# Reshaping a nanobody against nitrogen regulatory protein P-II

A glutamate ringed by aromatic binder side chains was the most distinctive residue of this site on nitrogen regulatory protein P-II, from the Terrabacteria group.

Target sequence: MKLMVFILNKVEVLEDLLREFNTAGIHGATILTSTGMARALHGNDEESPLFGSLRALLDPGREENRTLLLVLRDEQVHAAVSVIQGVVGDLNKPDTGIVFTLPIDLVEGVRK

Starting nanobody: EVQLVESGGGLVQAGGSLRLSCVASGITSLSPYMAWYRQPPGNERDWVATIVRDYINYADSVKGRFTVSRDNAKNTLYLQMNSLEPEDTATYYCWDGKRDIWGQGTLVTVSS

Co-folded model of the target and the binder:
């Protein structure tokens, strides 16, 4: 089993991504709201304090991204990466996201 | 009752070509998510290629030499293998990622 961590910067495609995971037989993901260091450091880089305050009021989550945690069988890892690339596009492009996996020594509570 | 049957394997000289077929039975259409894997003798199963709808991704070791295609009218997934090398010797498996179903495999032997 592998833990996949996908940091999704293009939050607008999240629903499409989840739908494509389901089509691919990947039925479980935990979704966390998260913020990257670059966005956290530039979050107050506004020319006007009034605009910054108004933007925060109207769009309080605009600098956040999503972190998806997936517990996958080893053969599903490339599957999940292919789904991500199909929905998000080339991950090497700026501001798209990053995906990686870690081996899991022990897992309980997975349906199967 | 859904079954995948691979065919088209055999012995081929280095530099040669083969086309593998994966015929799906017991369904009305191929899964939108399918993949090719291979297992070299005495080794673990390696990912070869994935197709998710129209998006196709390849392992670095086969990119440019292998091509995946599908014929939905025949419920068949293909793997066109060109410029074969001895390192491509393996049993090749078709995988339905949505249903988690594997074919029986077809042996490809590439002689130098």
């Amino acid at each position: 089993m592998k833990l996949m961590v996908f940091i999704l910067n293009k939050v607008e495609v999240l629903e499409d991504l989840l739908r494509e995971f389901n089509t691919a037989g990947i039925h479980g993901a935990t979704i966390l709201t998260s913020t990257g260091m670059a966005r956290a450091l530039h979050g107050n880089d506004e020319e006007s304090p009034l605009f910054g305050s108004l933007r925060a009021l109207l769009d309080p989550g605009r600098e956040e991204n999503r972190t998806l945690l997936l517990v996958l069988r080893d053969e599903q890892v490339h599957a999940a990466v292919s789904v991500i690339q199909g929905v998000v596009g080339d991950l090497n492009k700026p501001d798209t996201g990053i995906v990686f996996t870690l081996p899991i020594d022990l897992v309980e509570g997975v349906r199967k | 009752e859904v079954q995948l049957v691979e065919s088209g394997g055999g012995l081929v000289q280095a530099g040669g070509s083969l086309r593998l077929s994966c015929v799906a039975s017991g369904i009305t259409s191929l899964s939108p998510y399918m993949a090719w894997y291979r297992q070299p003798p005495g080794n673990e199963r390696d990912w070869v290629a994935t197709i998710v709808r129209d998006y196709i991704n390849y392992a670095d070791s086969v990119k440019g030499r292998f091509t995946v295609s599908r014929d939905n009218a025949k419920n068949t997934l293909y793997l066109q293998m060109n410029s074969l090398e001895p390192e491509d010797t393996a049993t090749y498996y078709c995988w339905d990622g949505k249903r988690d179903i594997w074919g029986q495999g077809t042996l490809v032997t590439v002689s130098s």

That glutamate, the target's Glu75, met the binder's Tyr37, Trp95 and Trp102, on a surface formed by two helices and neighbouring loops. Numbering is sequential along each chain and follows no antibody scheme. All structures and outcomes here were computed, and none was confirmed by experiment. Each variant carried one change to the template, meaning the best design up to that point.

## 1. R53K

The binder was modified through R53K, and its predicted affinity held steady. Lysine kept this CDR2 position's salt bridge to the target's Glu20, so either positive side chain seemed to serve. The template kept Arg53.

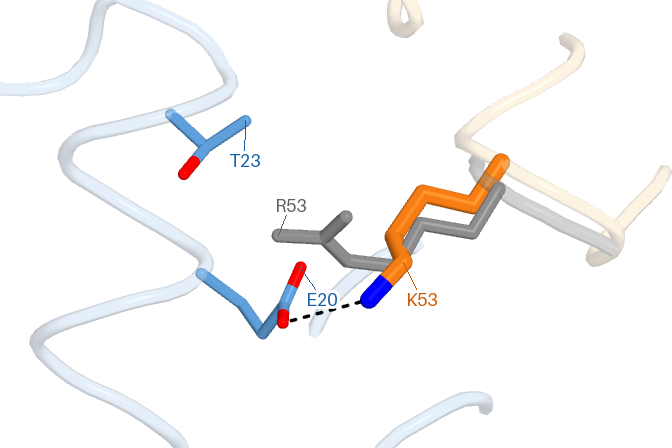
R53K beside target Glu20 and Thr23, with the old side chain gray, the new one orange and target residues blue. These views use one predicted model apiece and draw its polar contacts as dashes; the text goes by what most predictions agree on, which may be fewer bonds.

## 2. V52Y

Grafting V52Y onto the template left its modelled grip unchanged. In CDR2, Val52 lay against the target's Ser82 and Val83. Tyrosine kept both and added a hydrogen bond to Glu20, but the binder's Thr50 lost Ser82 and its Trp95 lost Ala79, perhaps cancelling the gain. Valine stayed.

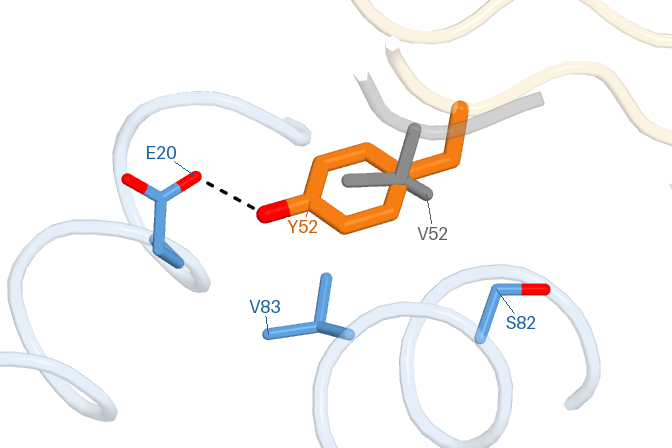
V52Y with target Glu20, Ser82 and Val83.

## 3. D100S

Set against the template, the D100S variant was predicted to bind tighter. Asp100, in CDR3, had formed a salt bridge with the target's Arg73 while sitting near the like charge of Glu75. Serine hydrogen-bonded to Arg73 instead, and relief of the repulsion probably outweighed the lost bridge. This became the template.

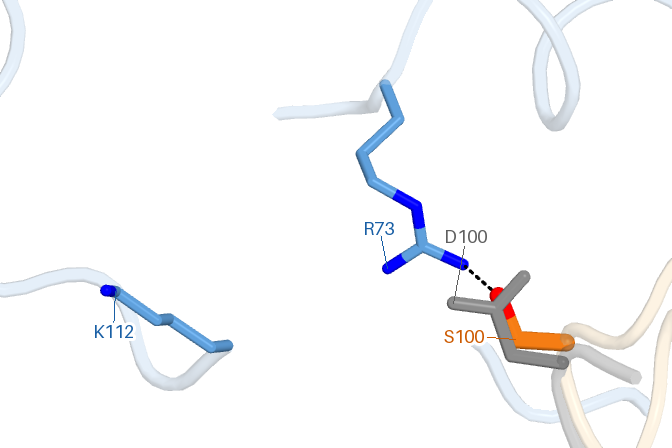
D100S with target Arg73 and Lys112.

## 4. Y33A

For Y33A, the prediction came out better than for the template. There, Tyr33 of CDR1 had hydrogen-bonded to the target's Glu20 and touched Thr23, Ala24 and Val83. Alanine kept only Ala24, and the binder's Tyr55 lost a hydrogen bond to Gln85. These losses do not explain the gain, though a small residue may have let the surfaces settle together. Ala33 was carried forward.

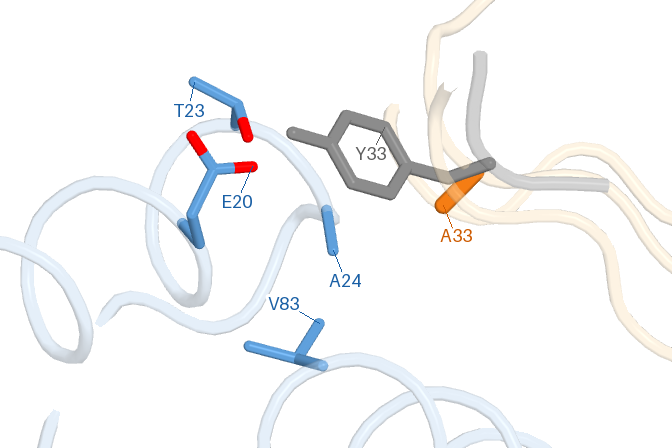
Y33A with target Glu20, Thr23, Ala24 and Val83.

## 5. G97N

Compared with the template, G97N produced looser predicted binding. Gly97, in CDR3, had only grazed the target's Ala24 and Gly25. Asparagine hydrogen-bonded to the Ala24 backbone and reached Gln76 and Ala79, both of which the binder's Trp95 lost. It apparently competed for the tryptophan's space, and glycine was kept.

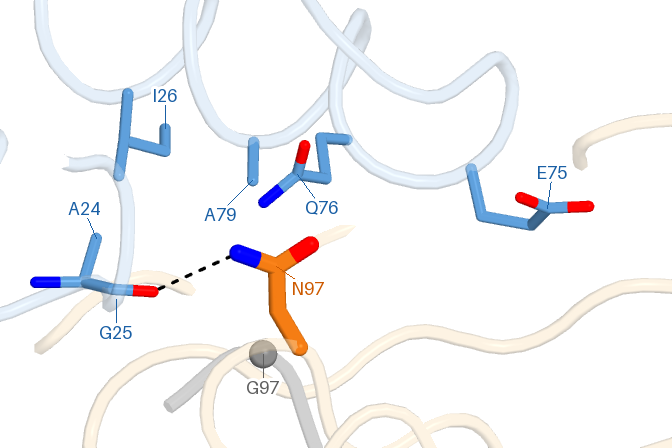
G97N with target Ala24, Gly25, Gln76 and Ala79.

## 6. S100W

With S100W in the binder, computed affinity fell. Tryptophan spread across the target's Arg73, Glu75 and Gln76 but gave up serine's hydrogen bond to Arg73. A large ring was probably a poor match for so polar a patch, and Ser100 remained.

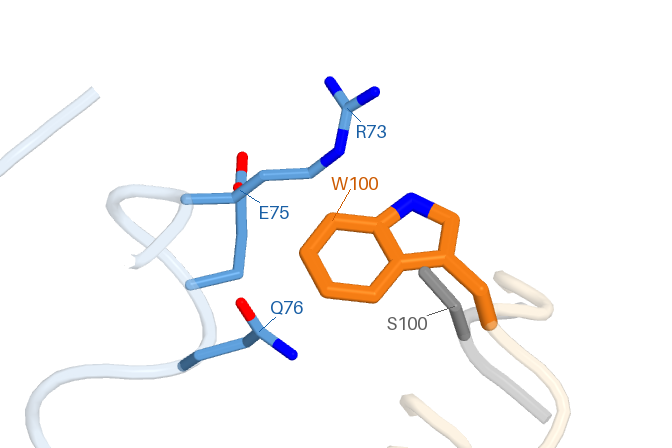
S100W with target Arg73, Glu75 and Gln76.

## 7. K98R

Putting K98R into the template made no real difference to its predicted grip. At this CDR3 position, lysine and arginine alike merely brushed the target's Thr23, Ala24 and Gly25, leaving little to choose between them. Lysine stayed.

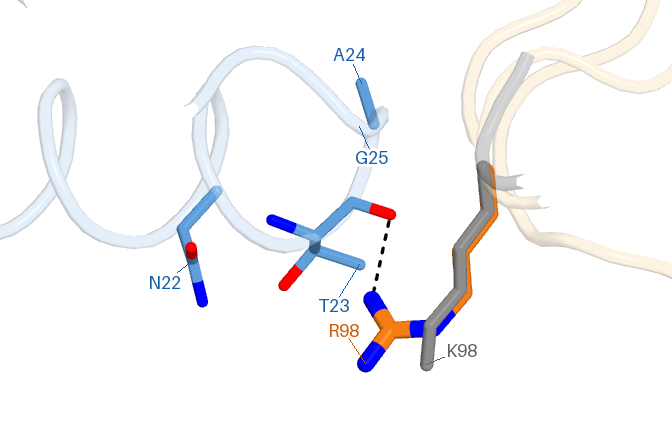
K98R with target Asn22, Thr23, Ala24 and Gly25.

## 8. P32V

The P32V variant and the template were expected to bind about equally. Valine rested on the target's Thr23 just as proline had, suggesting that this CDR1 contact did not depend on the ring. Pro32 was retained.

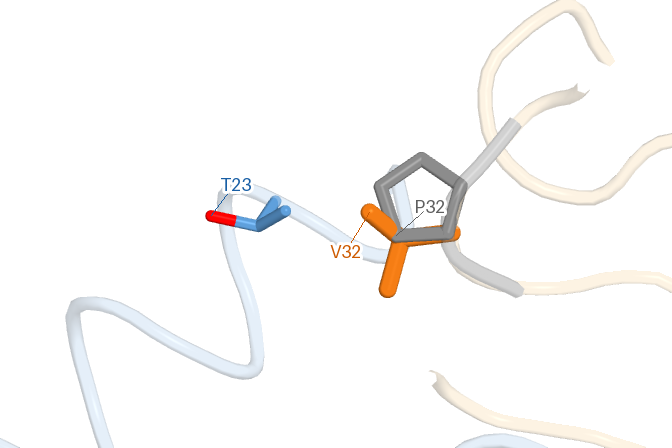
P32V beside target Thr23.

## 9. T50Q

For T50Q, the computed result was worse than the template's. Thr50, in CDR2, sat against the target's Ala79 and Ser82. Glutamine added contact with His78 and a hydrogen bond to the Ala79 backbone, while the binder's Trp95 lost Ala79. That loss had been tolerated in earlier variants, so crowding by the longer side chain may also have mattered. Threonine stayed.

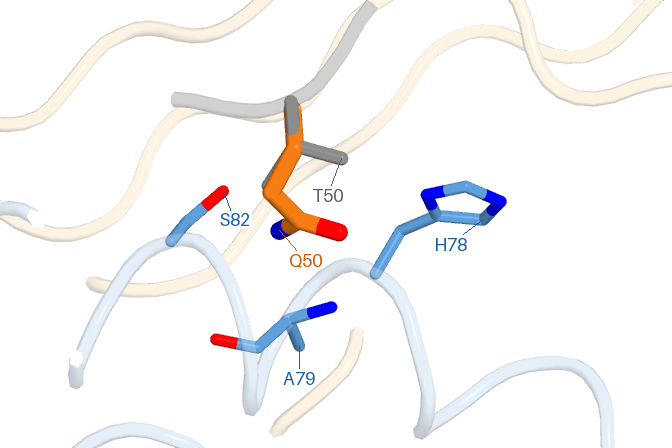
T50Q with target His78, Ala79 and Ser82.

## 10. G97I

Relative to the template, G97I gave far looser modelled binding. Unlike glycine, isoleucine pressed on the target's Ala79, and the binder's Trp95 again lost Gln76 and Ala79. The binder's Asn57 also lost its hydrogen bond to Ser82. New contacts along target Thr23 to Gly25 evidently did not compensate, and the change was dropped.

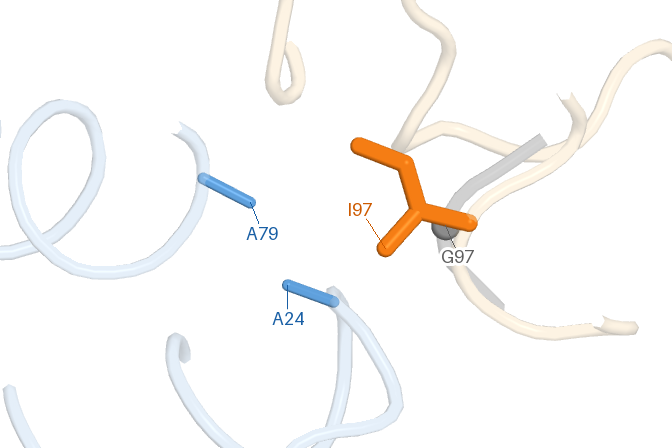
G97I with target Ala24 and Ala79.

## 11. V52I

The binder was altered by V52I, and its predicted affinity rose. Isoleucine kept valine's contacts with the target's Ser82 and Val83. Nearby, the binder's Tyr55 regained its hydrogen bond to Gln85, though Arg53 lay less closely against Glu20. One extra carbon may have improved the fit in a way that tyrosine's ring had not. This variant became the template.

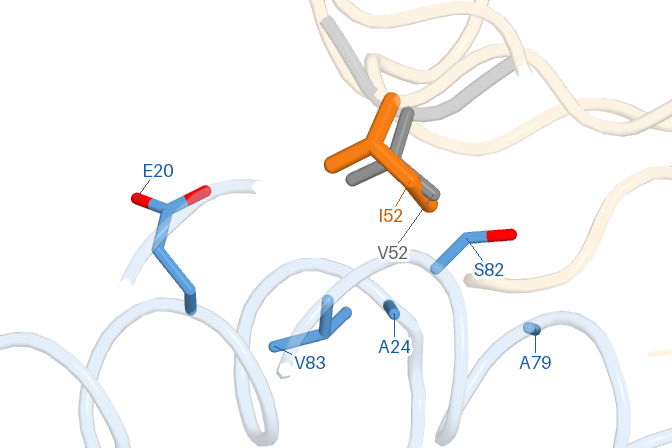
V52I with target Glu20, Ser82 and Val83.

## 12. G97F

Grafting G97F onto the template greatly loosened its predicted grip. Where glycine had scarcely met the target, phenylalanine lay on Ala79. The binder's Trp95 once more lost Gln76 and Ala79, and Tyr55 lost its bond to Gln85. Displacement of the tryptophan again seemed the likely cause, and Gly97 stayed.

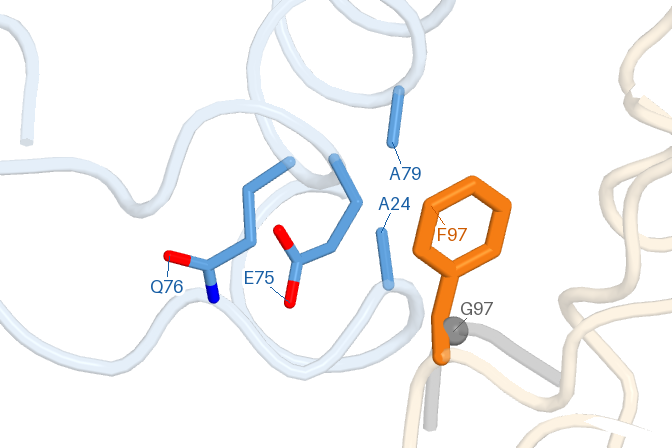
G97F with target Ala24, Glu75, Gln76 and Ala79.

## 13. S100N

Side by side, the S100N variant and the template were predicted to bind much the same. Asparagine preserved the hydrogen bond to the target's Arg73 and also leaned against it, consistent with a preference for compact, neutral, polar residues here. Serine was kept.

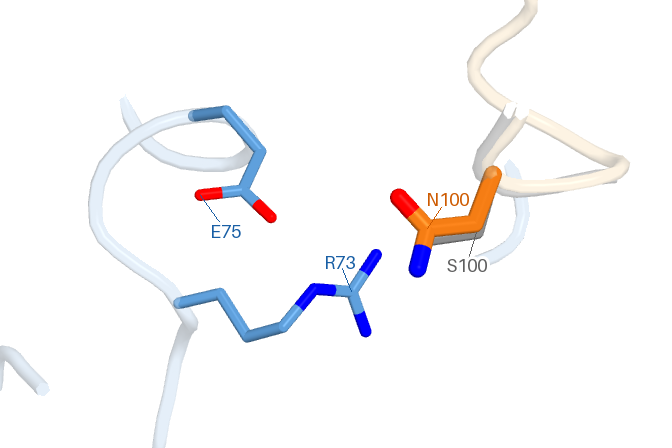
S100N with target Arg73 and Glu75.

## 14. A33P

With A33P, the prediction was worse than for the template. Proline kept alanine's contact with the target's Ala24 and added Ala79, but the binder's Pro32 left Thr23 and Lys98 lost a hydrogen bond to the Asn22 backbone. Consecutive prolines may have constrained CDR1 awkwardly. Ala33 remained.

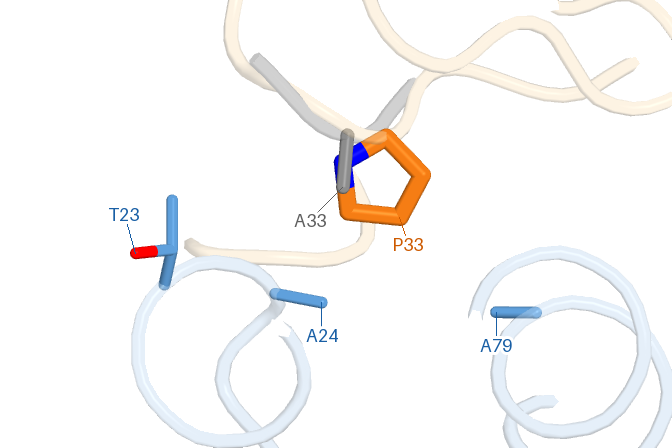
A33P with target Thr23, Ala24 and Ala79.

## 15. K98R

K98R, now compared with the Ile52 template, produced equivalent computed binding. Here Lys98 hydrogen-bonded to the backbone of the target's Asn22, whereas arginine only skimmed Thr23, Ala24 and Gly25. That bond therefore seemed to contribute little. The template was unchanged.

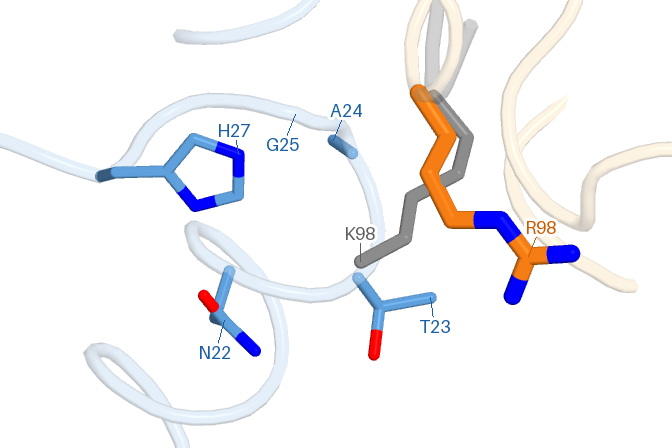
K98R with target Asn22, Thr23, Ala24, Gly25 and His27.

## 16. W95R

When the binder was changed by W95R, its expected affinity fell. Trp95, in CDR3, had covered the target's Glu75, Gln76 and Ala79. Arginine held only Glu75 and brought a positive charge near the target's Arg73, while the binder's Tyr37 no longer nestled against Glu75. Lost packing and repulsion plausibly both counted, and tryptophan stayed.

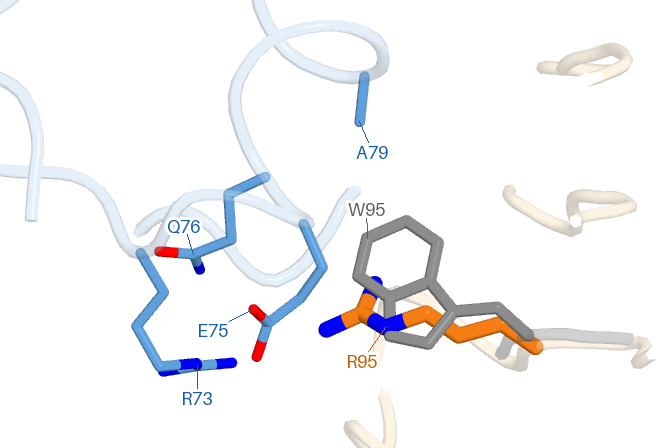
W95R with target Arg73, Glu75, Gln76 and Ala79.

## 17. A33D

Introducing A33D into the template sharply weakened its modelled grip. Alanine had touched the target's Ala24, but the aspartate variant could not be placed reliably, so no contacts explain the result. Burying a charge beside that small nonpolar residue is one possible cost. The change was not kept.

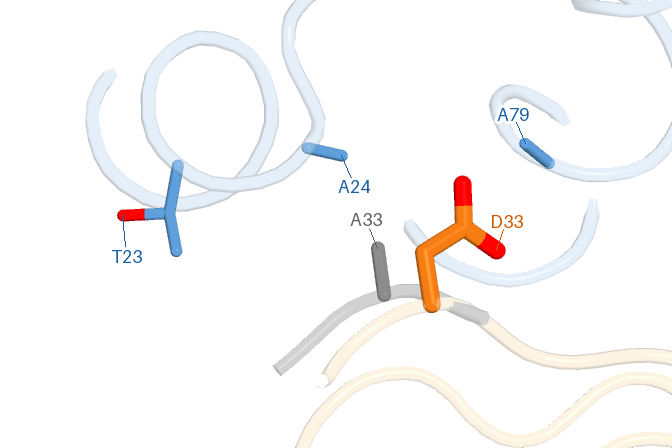
A33D with target Thr23, Ala24 and Ala79.

## The resulting design and what the target wants

The best design combined Y33A+V52I+D100S. It was predicted to bind far better than the starting nanobody, with moderate confidence in the modelled interface.

Final sequence: EVQLVESGGGLVQAGGSLRLSCVASGITSLSPAMAWYRQPPGNERDWVATIIRDYINYADSVKGRFTVSRDNAKNTLYLQMNSLEPEDTATYYCWDGKRSIWGQGTLVTVSS

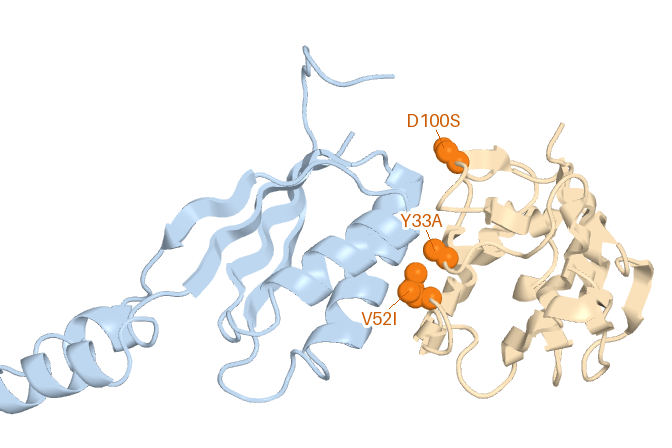
The whole final complex, with the target pale blue, the binder pale orange and side chains that differ from the start as orange spheres.

The predictions favored a binder that covered the target helix from Glu75 to Gly86. The binder's Trp95 and framework Tyr37, Trp47 and Trp102 supplied aromatic surface at one end, while Thr50, Ile52, Tyr55 and Asn57 continued along it. Of these, only positions 50, 52 and 95 were varied, and they favored a short side chain, isoleucine and tryptophan, respectively.

Elsewhere on the binder, the predictions favored alanine at 33 against target Ala24, glycine at 97 to leave Trp95 room, and serine or asparagine at 100 to hydrogen-bond with target Arg73. Either arginine or lysine at 53 suited target Glu20, and positions 32 and 98 tolerated the changes tried.

They disfavored every side chain tried at 97, especially the bulky hydrophobic ones, along with tyrosine, proline or aspartate at 33, glutamine at 50, arginine at 95, and aspartate or tryptophan at 100. On this surface, leaving room for the existing contacts appeared to matter more than adding new ones.